The starting design was a 68-residue, three-helix minibinder directed at a DUF3862 domain-containing protein from Lactiplantibacillus.

Target sequence: MKKITTLTAVLLAGLTLTACSSTSSSSSSSSKASTNKQSSSSAKTTTGISLANYKQIQVALPNNGTATTETKVKEMFGKPDQSTKTSISGLDKEATQYTWTNVDQSLSGATVTASFYGGKAVAKGYSNASLTPNDKLTTATLNGIKEGDTLSSVEAKLGAPNAESISGSGVLSAQIINYTSIKGKSGASVSFTFTHNRLVTTTKTSFN

Starting binder sequence: SEEDEEQERMLRELLEQLSLVHTIFVRNRPNNKPQDFFDAMFKEIKESGLFPPRVLRETREVFDKFLQ

Predicted starting complex, target first:
Amino acid sequence: MKKITTLTAVLLAGLTLTACSSTSSSSSSSSKASTNKQSSSSAKTTTGISLANYKQIQVALPNNGTATTETKVKEMFGKPDQSTKTSISGLDKEATQYTWTNVDQSLSGATVTASFYGGKAVAKGYSNASLTPNDKLTTATLNGIKEGDTLSSVEAKLGAPNAESISGSGVLSAQIINYTSIKGKSGASVSFTFTHNRLVTTTKTSFN
Amino acid sequence: SEEDEEQERMLRELLEQLSLVHTIFVRNRPNNKPQDFFDAMFKEIKESGLFPPRVLRETREVFDKFLQ
């Protein structure tokens, strides 16, 4: 099968790609300062990105659900601090990742990210949210969280995590949440990993 | 054949979507081993019933080379 041999070679090359550095952004600095009529909607941009606004972003793979457009996200969140482009093995377009640090107190200290392919969101996340130490994550509540639980059911039980990453959709969805500030358990962290919106792995560090 | 073309298209689309998820997940992965995650994802893909056996087998072969 000549087609499979070709696709195999391209995918293998792409899977070794490391895109960890921000390519800076003479191109993102060409988005000029907007004195455009932001007075009412820019009040939210001036106060920063809220957890509620972040949660409104829908992510999906191409042809696999509804995704918020790149244009809409930039309207909601304002000008990003950084923009990075990444080649995706086997695909003819690049993915674009933006980062924002202009957040409100619901995401205090966090960096917000969103990634786009073909102008539509394929991933979102935030890291380093400085939240009140979590008082819901205990040995008892952790024992009540089981393989197969959904992301929303875990967050309903434990509250907002300090970090979150949501990628893809359907059977190809990937979600990770991290609790790193736990009341009474200094230095402890708990990570929950989901595929197809079902909990598959719980990782504990110094949690006892 | 038409069946062969359809399976090649399904294989390409599945590998392309996995390439997107892998690239984005690796960038945003804080503390998990990629192999354990993709083993779980392939289990869900298989159990979905969405893909013929050849597509599942050939897709897994591609990813085994990265999960060694």

All structures and all effects of substitutions were computed predictions, not measurements.

The binder's first helix supplied much of the interface. Its Leu20 lay among target Leu61, Pro62, Ile88, Leu91 and Tyr117, while its Gln17 and Arg27 hydrogen-bonded to the target's Pro62 backbone and Thr86, respectively. The second helix covered target Leu172, Ala174, Thr195 and His196, and the third lay along the target's N-terminal segment. Each mutant was compared with the reference, the best design up to that point.

## Mutant 1: Leu20 and Glu58

Following the substitutions leucine 20 to phenylalanine and glutamate 58 to arginine, predicted affinity fell sharply from that of the starting design. Binder Leu20 had occupied a largely nonpolar patch, whereas Glu58, in the third helix, had no stable partner. The mutant could not be placed reliably on the target. An aromatic ring may have crowded the patch, but the two substitutions were not separated.

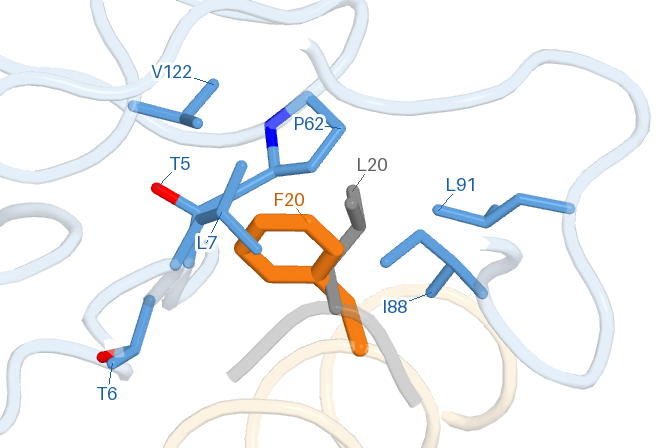
Leucine 20 to phenylalanine, with the old side chain in gray, the new in orange, and target residues including Pro62, Ile88 and Leu91 in blue. Here and below, any dashes link polar atoms that lie close in one sampled model; a bond that most other predictions lack is treated as absent in the text.

## Mutant 2: Asn32

The asparagine 32 to isoleucine mutant was assessed next, and its modelled binding was stronger than that of the reference. In the loop after the first helix, Asn32 had made no lasting contact, and isoleucine only grazed target Ile176. Binder Arg29 gained a hydrogen bond to target Ser165, while binder Leu18 and Leu50 lost their packing. A nonpolar residue may have helped settle the loop against the target. This mutant became the reference.

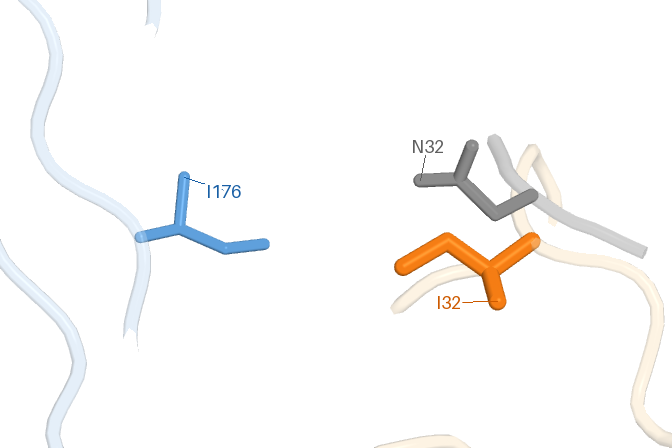
Asparagine 32 to isoleucine beside target Ile176, with the old binder superposed on the new pose.

## Mutant 3: Gln17 and Asn28

Versus the reference, glutamine 17 to aspartate with asparagine 28 to lysine was predicted to bind far worse. In the first helix, Gln17 had rested against target Leu61 and Leu172 and hydrogen-bonded to the Pro62 backbone, while Asn28 had only brushed target Ser21 and Gln97. No dependable binding geometry emerged. Aspartate is shorter and lacks glutamine's hydrogen-bond donor, a plausible cause, although the lysine may have contributed.

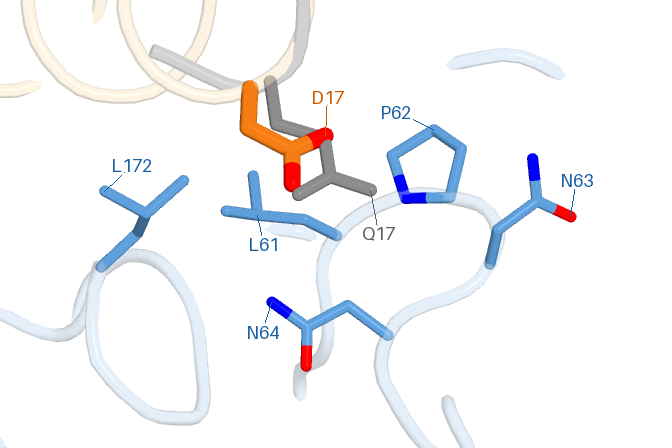
Glutamine 17 to aspartate, superposed on the earlier pose, with target Leu61, Pro62 and Leu172.

## Mutant 4: Gln17

With glutamine 17 to valine, the binder's computed grip on the target loosened greatly. The complex could no longer be modelled with confidence. Valine is nonpolar, like target Leu61 and Leu172, but its short side chain cannot bond to the Pro62 backbone. This suggested that the position needed both the reach and the amide of glutamine.

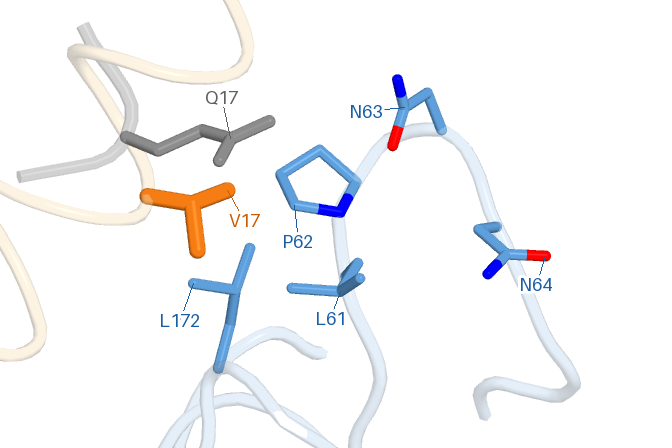
Glutamine 17 to valine, with target Leu61, Pro62, Asn63, Asn64 and Leu172.

## Mutant 5: Gln17 and Arg27

Per the model, glutamine 17 to valine together with arginine 27 to histidine probably lowered affinity by a large margin. Arg27, late in the first helix, had hydrogen-bonded to target Thr86, Gln97 and Ser115, a network that the shorter histidine would struggle to span. The mutant's placement was uncertain. Because Val17 alone had already been very damaging, the effect of histidine could not be judged.

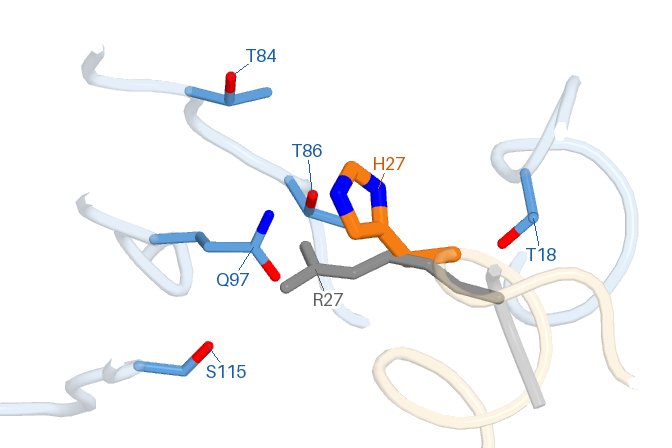
Arginine 27 to histidine, superposed on the earlier pose, with target Thr84, Thr86, Gln97 and Ser115.

## Mutant 6: Asn28

Predicted affinity following asparagine 28 to leucine decreased steeply relative to the reference. Asparagine had lightly touched target Ser21 and Gln97, and leucine made similarly marginal contact with target Ser165. These polar surroundings may have suited an amide better, but such faint contacts did not explain the size of the loss.

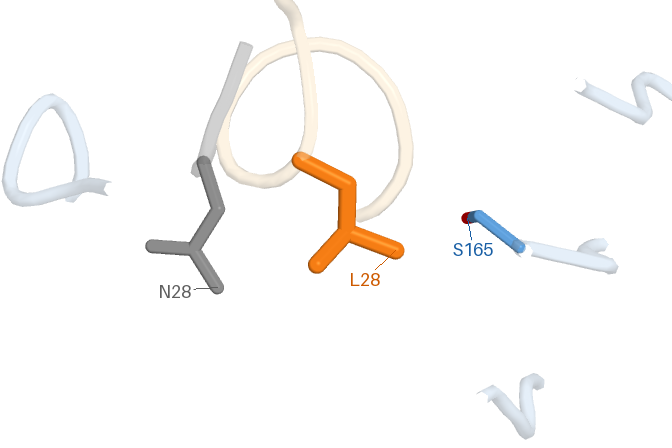
Asparagine 28 to leucine near target Ser165, with the old binder superposed on the new pose.

## Mutant 7: Phe66

For the phenylalanine 66 to leucine mutant, modelled binding was about on par with that of the reference. From the third helix, Phe66 had contacted target Leu11, Leu12 and Leu15, and leucine kept Leu12 and Leu15. A smaller nonpolar side chain apparently sufficed on this leucine-rich surface. The reference retained phenylalanine.

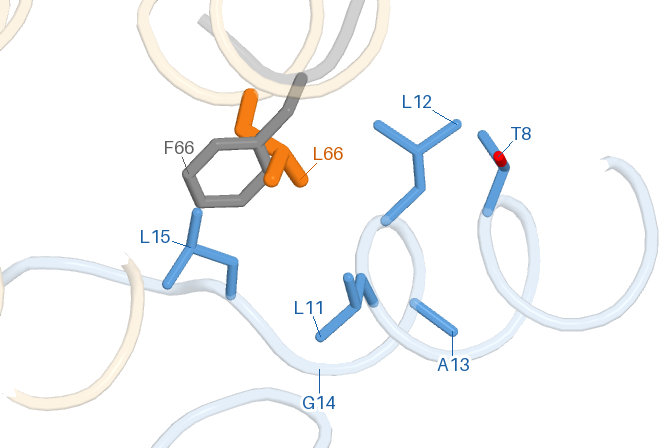
Phenylalanine 66 to leucine, with target Leu11, Leu12 and Leu15.

## Mutant 8: Leu20

Versus the reference, leucine 20 to glutamate was expected to bind much more weakly. Leucine had nestled among target Leu61, Pro62, Ile88 and Tyr117, and the mutant found no well-defined position. Burying a carboxylate there would probably strip it of water without offering a compensating positive charge.

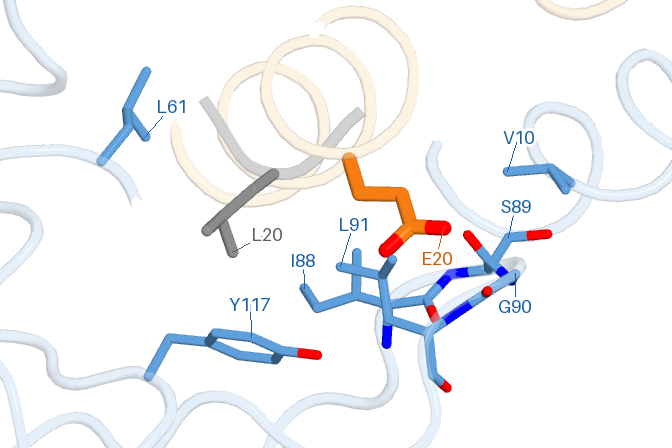
Leucine 20 to glutamate, superposed on the earlier pose, with target Leu61, Ile88, Leu91 and Tyr117.

## Mutant 9: Pro30

The predicted grip of the proline 30 to threonine mutant loosened. Neither residue at this loop position engaged the target consistently. Elsewhere, binder Val21 lost target Leu61, although binder Leu18, Phe25 and Phe37 gained packing. The contacts gave no clear explanation, though proline's rigidity may have helped shape the loop.

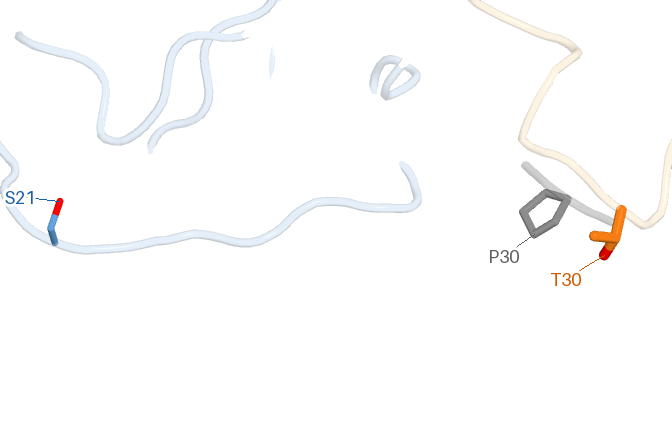
Proline 30 to threonine, with target Ser21.

## Mutant 10: Val21

Per the model, valine 21 to tryptophan probably lowered affinity severely. Valine, in the first helix, had fitted against target Leu61 and Ser167. Tryptophan met target Ala174 instead, and the binder shifted. Its Phe25 and Phe37 gained contacts, but its Arg27 lost the hydrogen bond to target Thr86 and its third helix lost some packing. The indole ring was likely too bulky for the original arrangement.

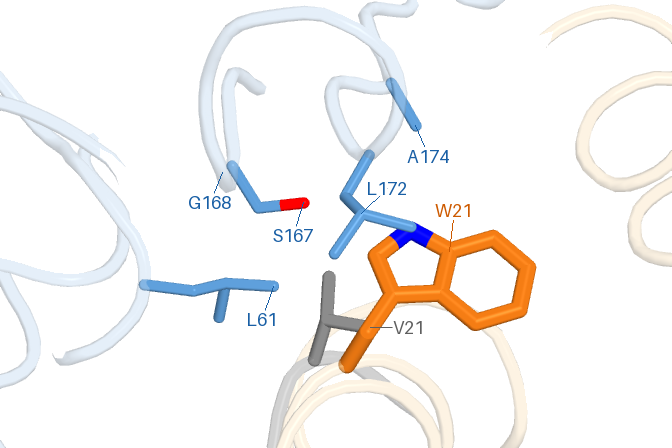
Valine 21 to tryptophan, with target Leu61, Ser167, Gly168, Leu172 and Ala174.

## Mutant 11: Leu14 and Phe66

Following leucine 14 to glutamine and phenylalanine 66 to leucine, computed affinity decreased from that of the reference. Leu14, in the first helix, had leaned on target Leu172, which glutamine scarcely reached. Binder Leu66 again contacted target Leu12 and Leu15, and among other rearrangements, binder Arg27 lost its bond to target Thr86. Since Leu66 alone had been roughly neutral, weaker nonpolar packing at position 14 was the likelier cause.

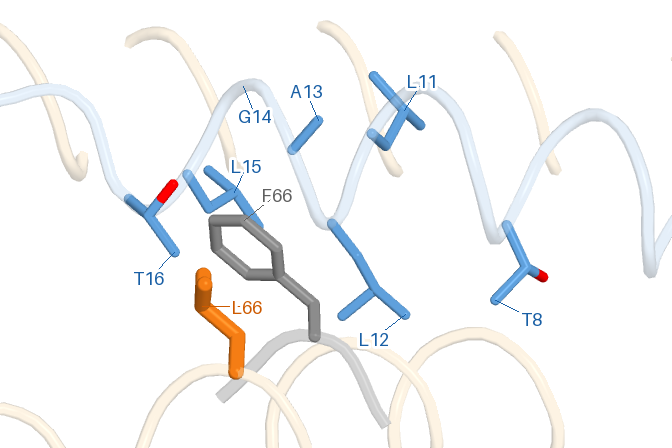
Phenylalanine 66 to leucine in the double mutant, with target Leu11, Leu12 and Leu15.

## Mutant 12: Thr23

When threonine 23 to asparagine was assessed, predicted binding was far weaker than that of the reference. Threonine, in the first helix, had sat against target Ile88, whereas asparagine only skimmed target Ile88 and Leu15. The binder's own Leu15, Val21 and Val62 also lost contacts. Threonine's methyl group probably gave Ile88 a nonpolar surface that an amide could not supply.

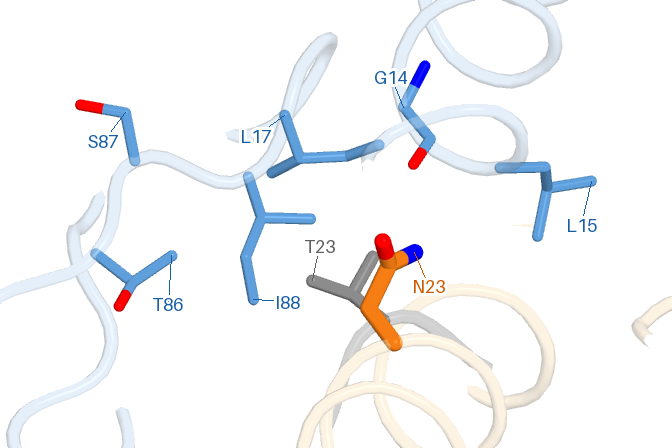
Threonine 23 to asparagine, with target Leu15, Thr86, Ser87 and Ile88.

## Mutant 13: Leu20 and Phe37

Versus the reference, leucine 20 to valine with phenylalanine 37 to isoleucine was predicted to bind far better. Valine kept target Pro62, Ile88 and Tyr117 and exchanged Leu61 for Val122. In the second helix, Phe37 had lain against target Ala174, while isoleucine made only slight contact with target Thr193. Binder Glu16 gained hydrogen bonds to target Asn63 and Tyr117, although binder Val21, Ile24 and Val62 lost some packing.

Smaller nonpolar side chains may have let the first helix seat more favorably, but neither substitution could be credited alone. Both were carried forward with Ile32 in the new reference.

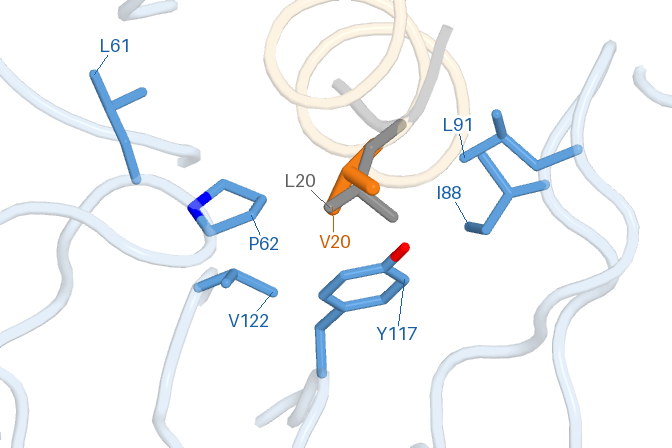
Leucine 20 to valine, with target Leu61, Pro62, Ile88, Tyr117 and Val122.

## Mutant 14: Arg29

With arginine 29 to asparagine, the modelled grip on the target tightened. In the current reference, this loop arginine had rested on target Ile176, whereas asparagine hydrogen-bonded to target Ser165. Arginine had made such a bond in an earlier design, so asparagine's advantage may have been to make it with a shorter, less flexible side chain. This mutant became the reference.

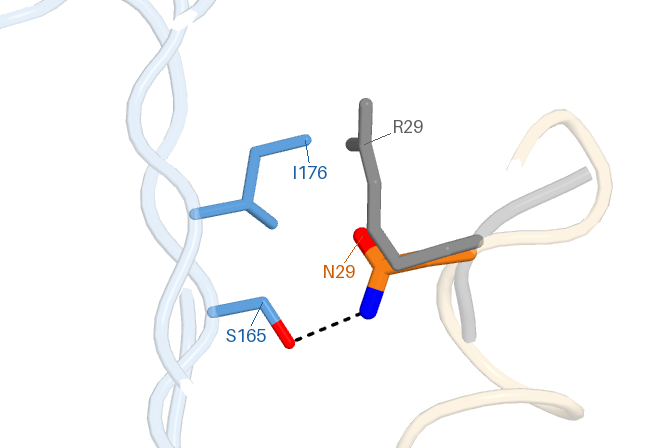
Arginine 29 to asparagine near target Ser165 and Ile176, with the old binder superposed on the new pose.

## Mutant 15: Glu8

Per the model, glutamate 8 to tyrosine probably left affinity about unchanged. Neither side chain, early in the first helix, made persistent contact with the target, so the aromatic ring apparently had nothing to engage. The substitution was not kept.

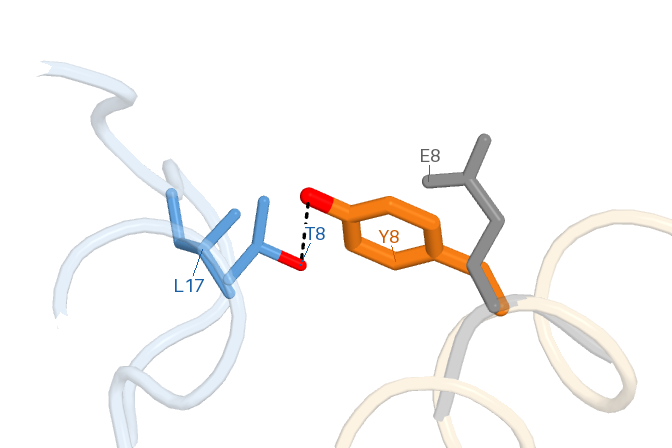
Glutamate 8 to tyrosine, with target Thr8 and Leu17 and the old binder superposed on the new pose.

## The final design and the target's preferences

The best design overall was mutant 14, which combined leucine 20 to valine, arginine 29 to asparagine, asparagine 32 to isoleucine and phenylalanine 37 to isoleucine. It was predicted to bind far better than the starting design, with a confidently modelled interface.

Final binder sequence: SEEDEEQERMLRELLEQLSVVHTIFVRNNPNIKPQDIFDAMFKEIKESGLFPPRVLRETREVFDKFLQ

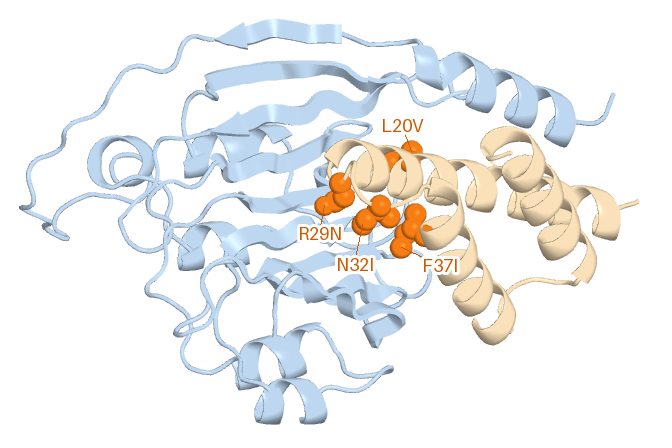
The whole final complex, with the target in pale blue, the binder in pale orange and side chains that differ from the start as orange spheres.

The predictions favored a first helix with compact side chains at its center: a small aliphatic residue at position 20 against target Pro62, Ile88, Tyr117 and Val122, valine at 21 beside target Ser167, and threonine at 23 on target Ile88. They also favored glutamine at 17 to reach the target's Pro62 backbone, and asparagine at 28, which bonded to target Gln97 in the final complex. Binder Glu16 and Arg27 added hydrogen bonds, though neither was varied alone.

In the following loop, the preferred residues were asparagine at 29 for target Ser165, proline at 30, and isoleucine at 32 for target Ile176. Binder Leu14, Met41 and Ile45 gave target Leu172 nonpolar cover, and binder Ile37, assessed only alongside Val20, ended up against target Ala174. Positions 8 and 66 tolerated the replacements tried. The predictions argued against negative charge at 20, a bulky ring at 21 and possibly at 20, shorter side chains at 17, leucine at 28, and a polar amide at 23 or, probably, at 14.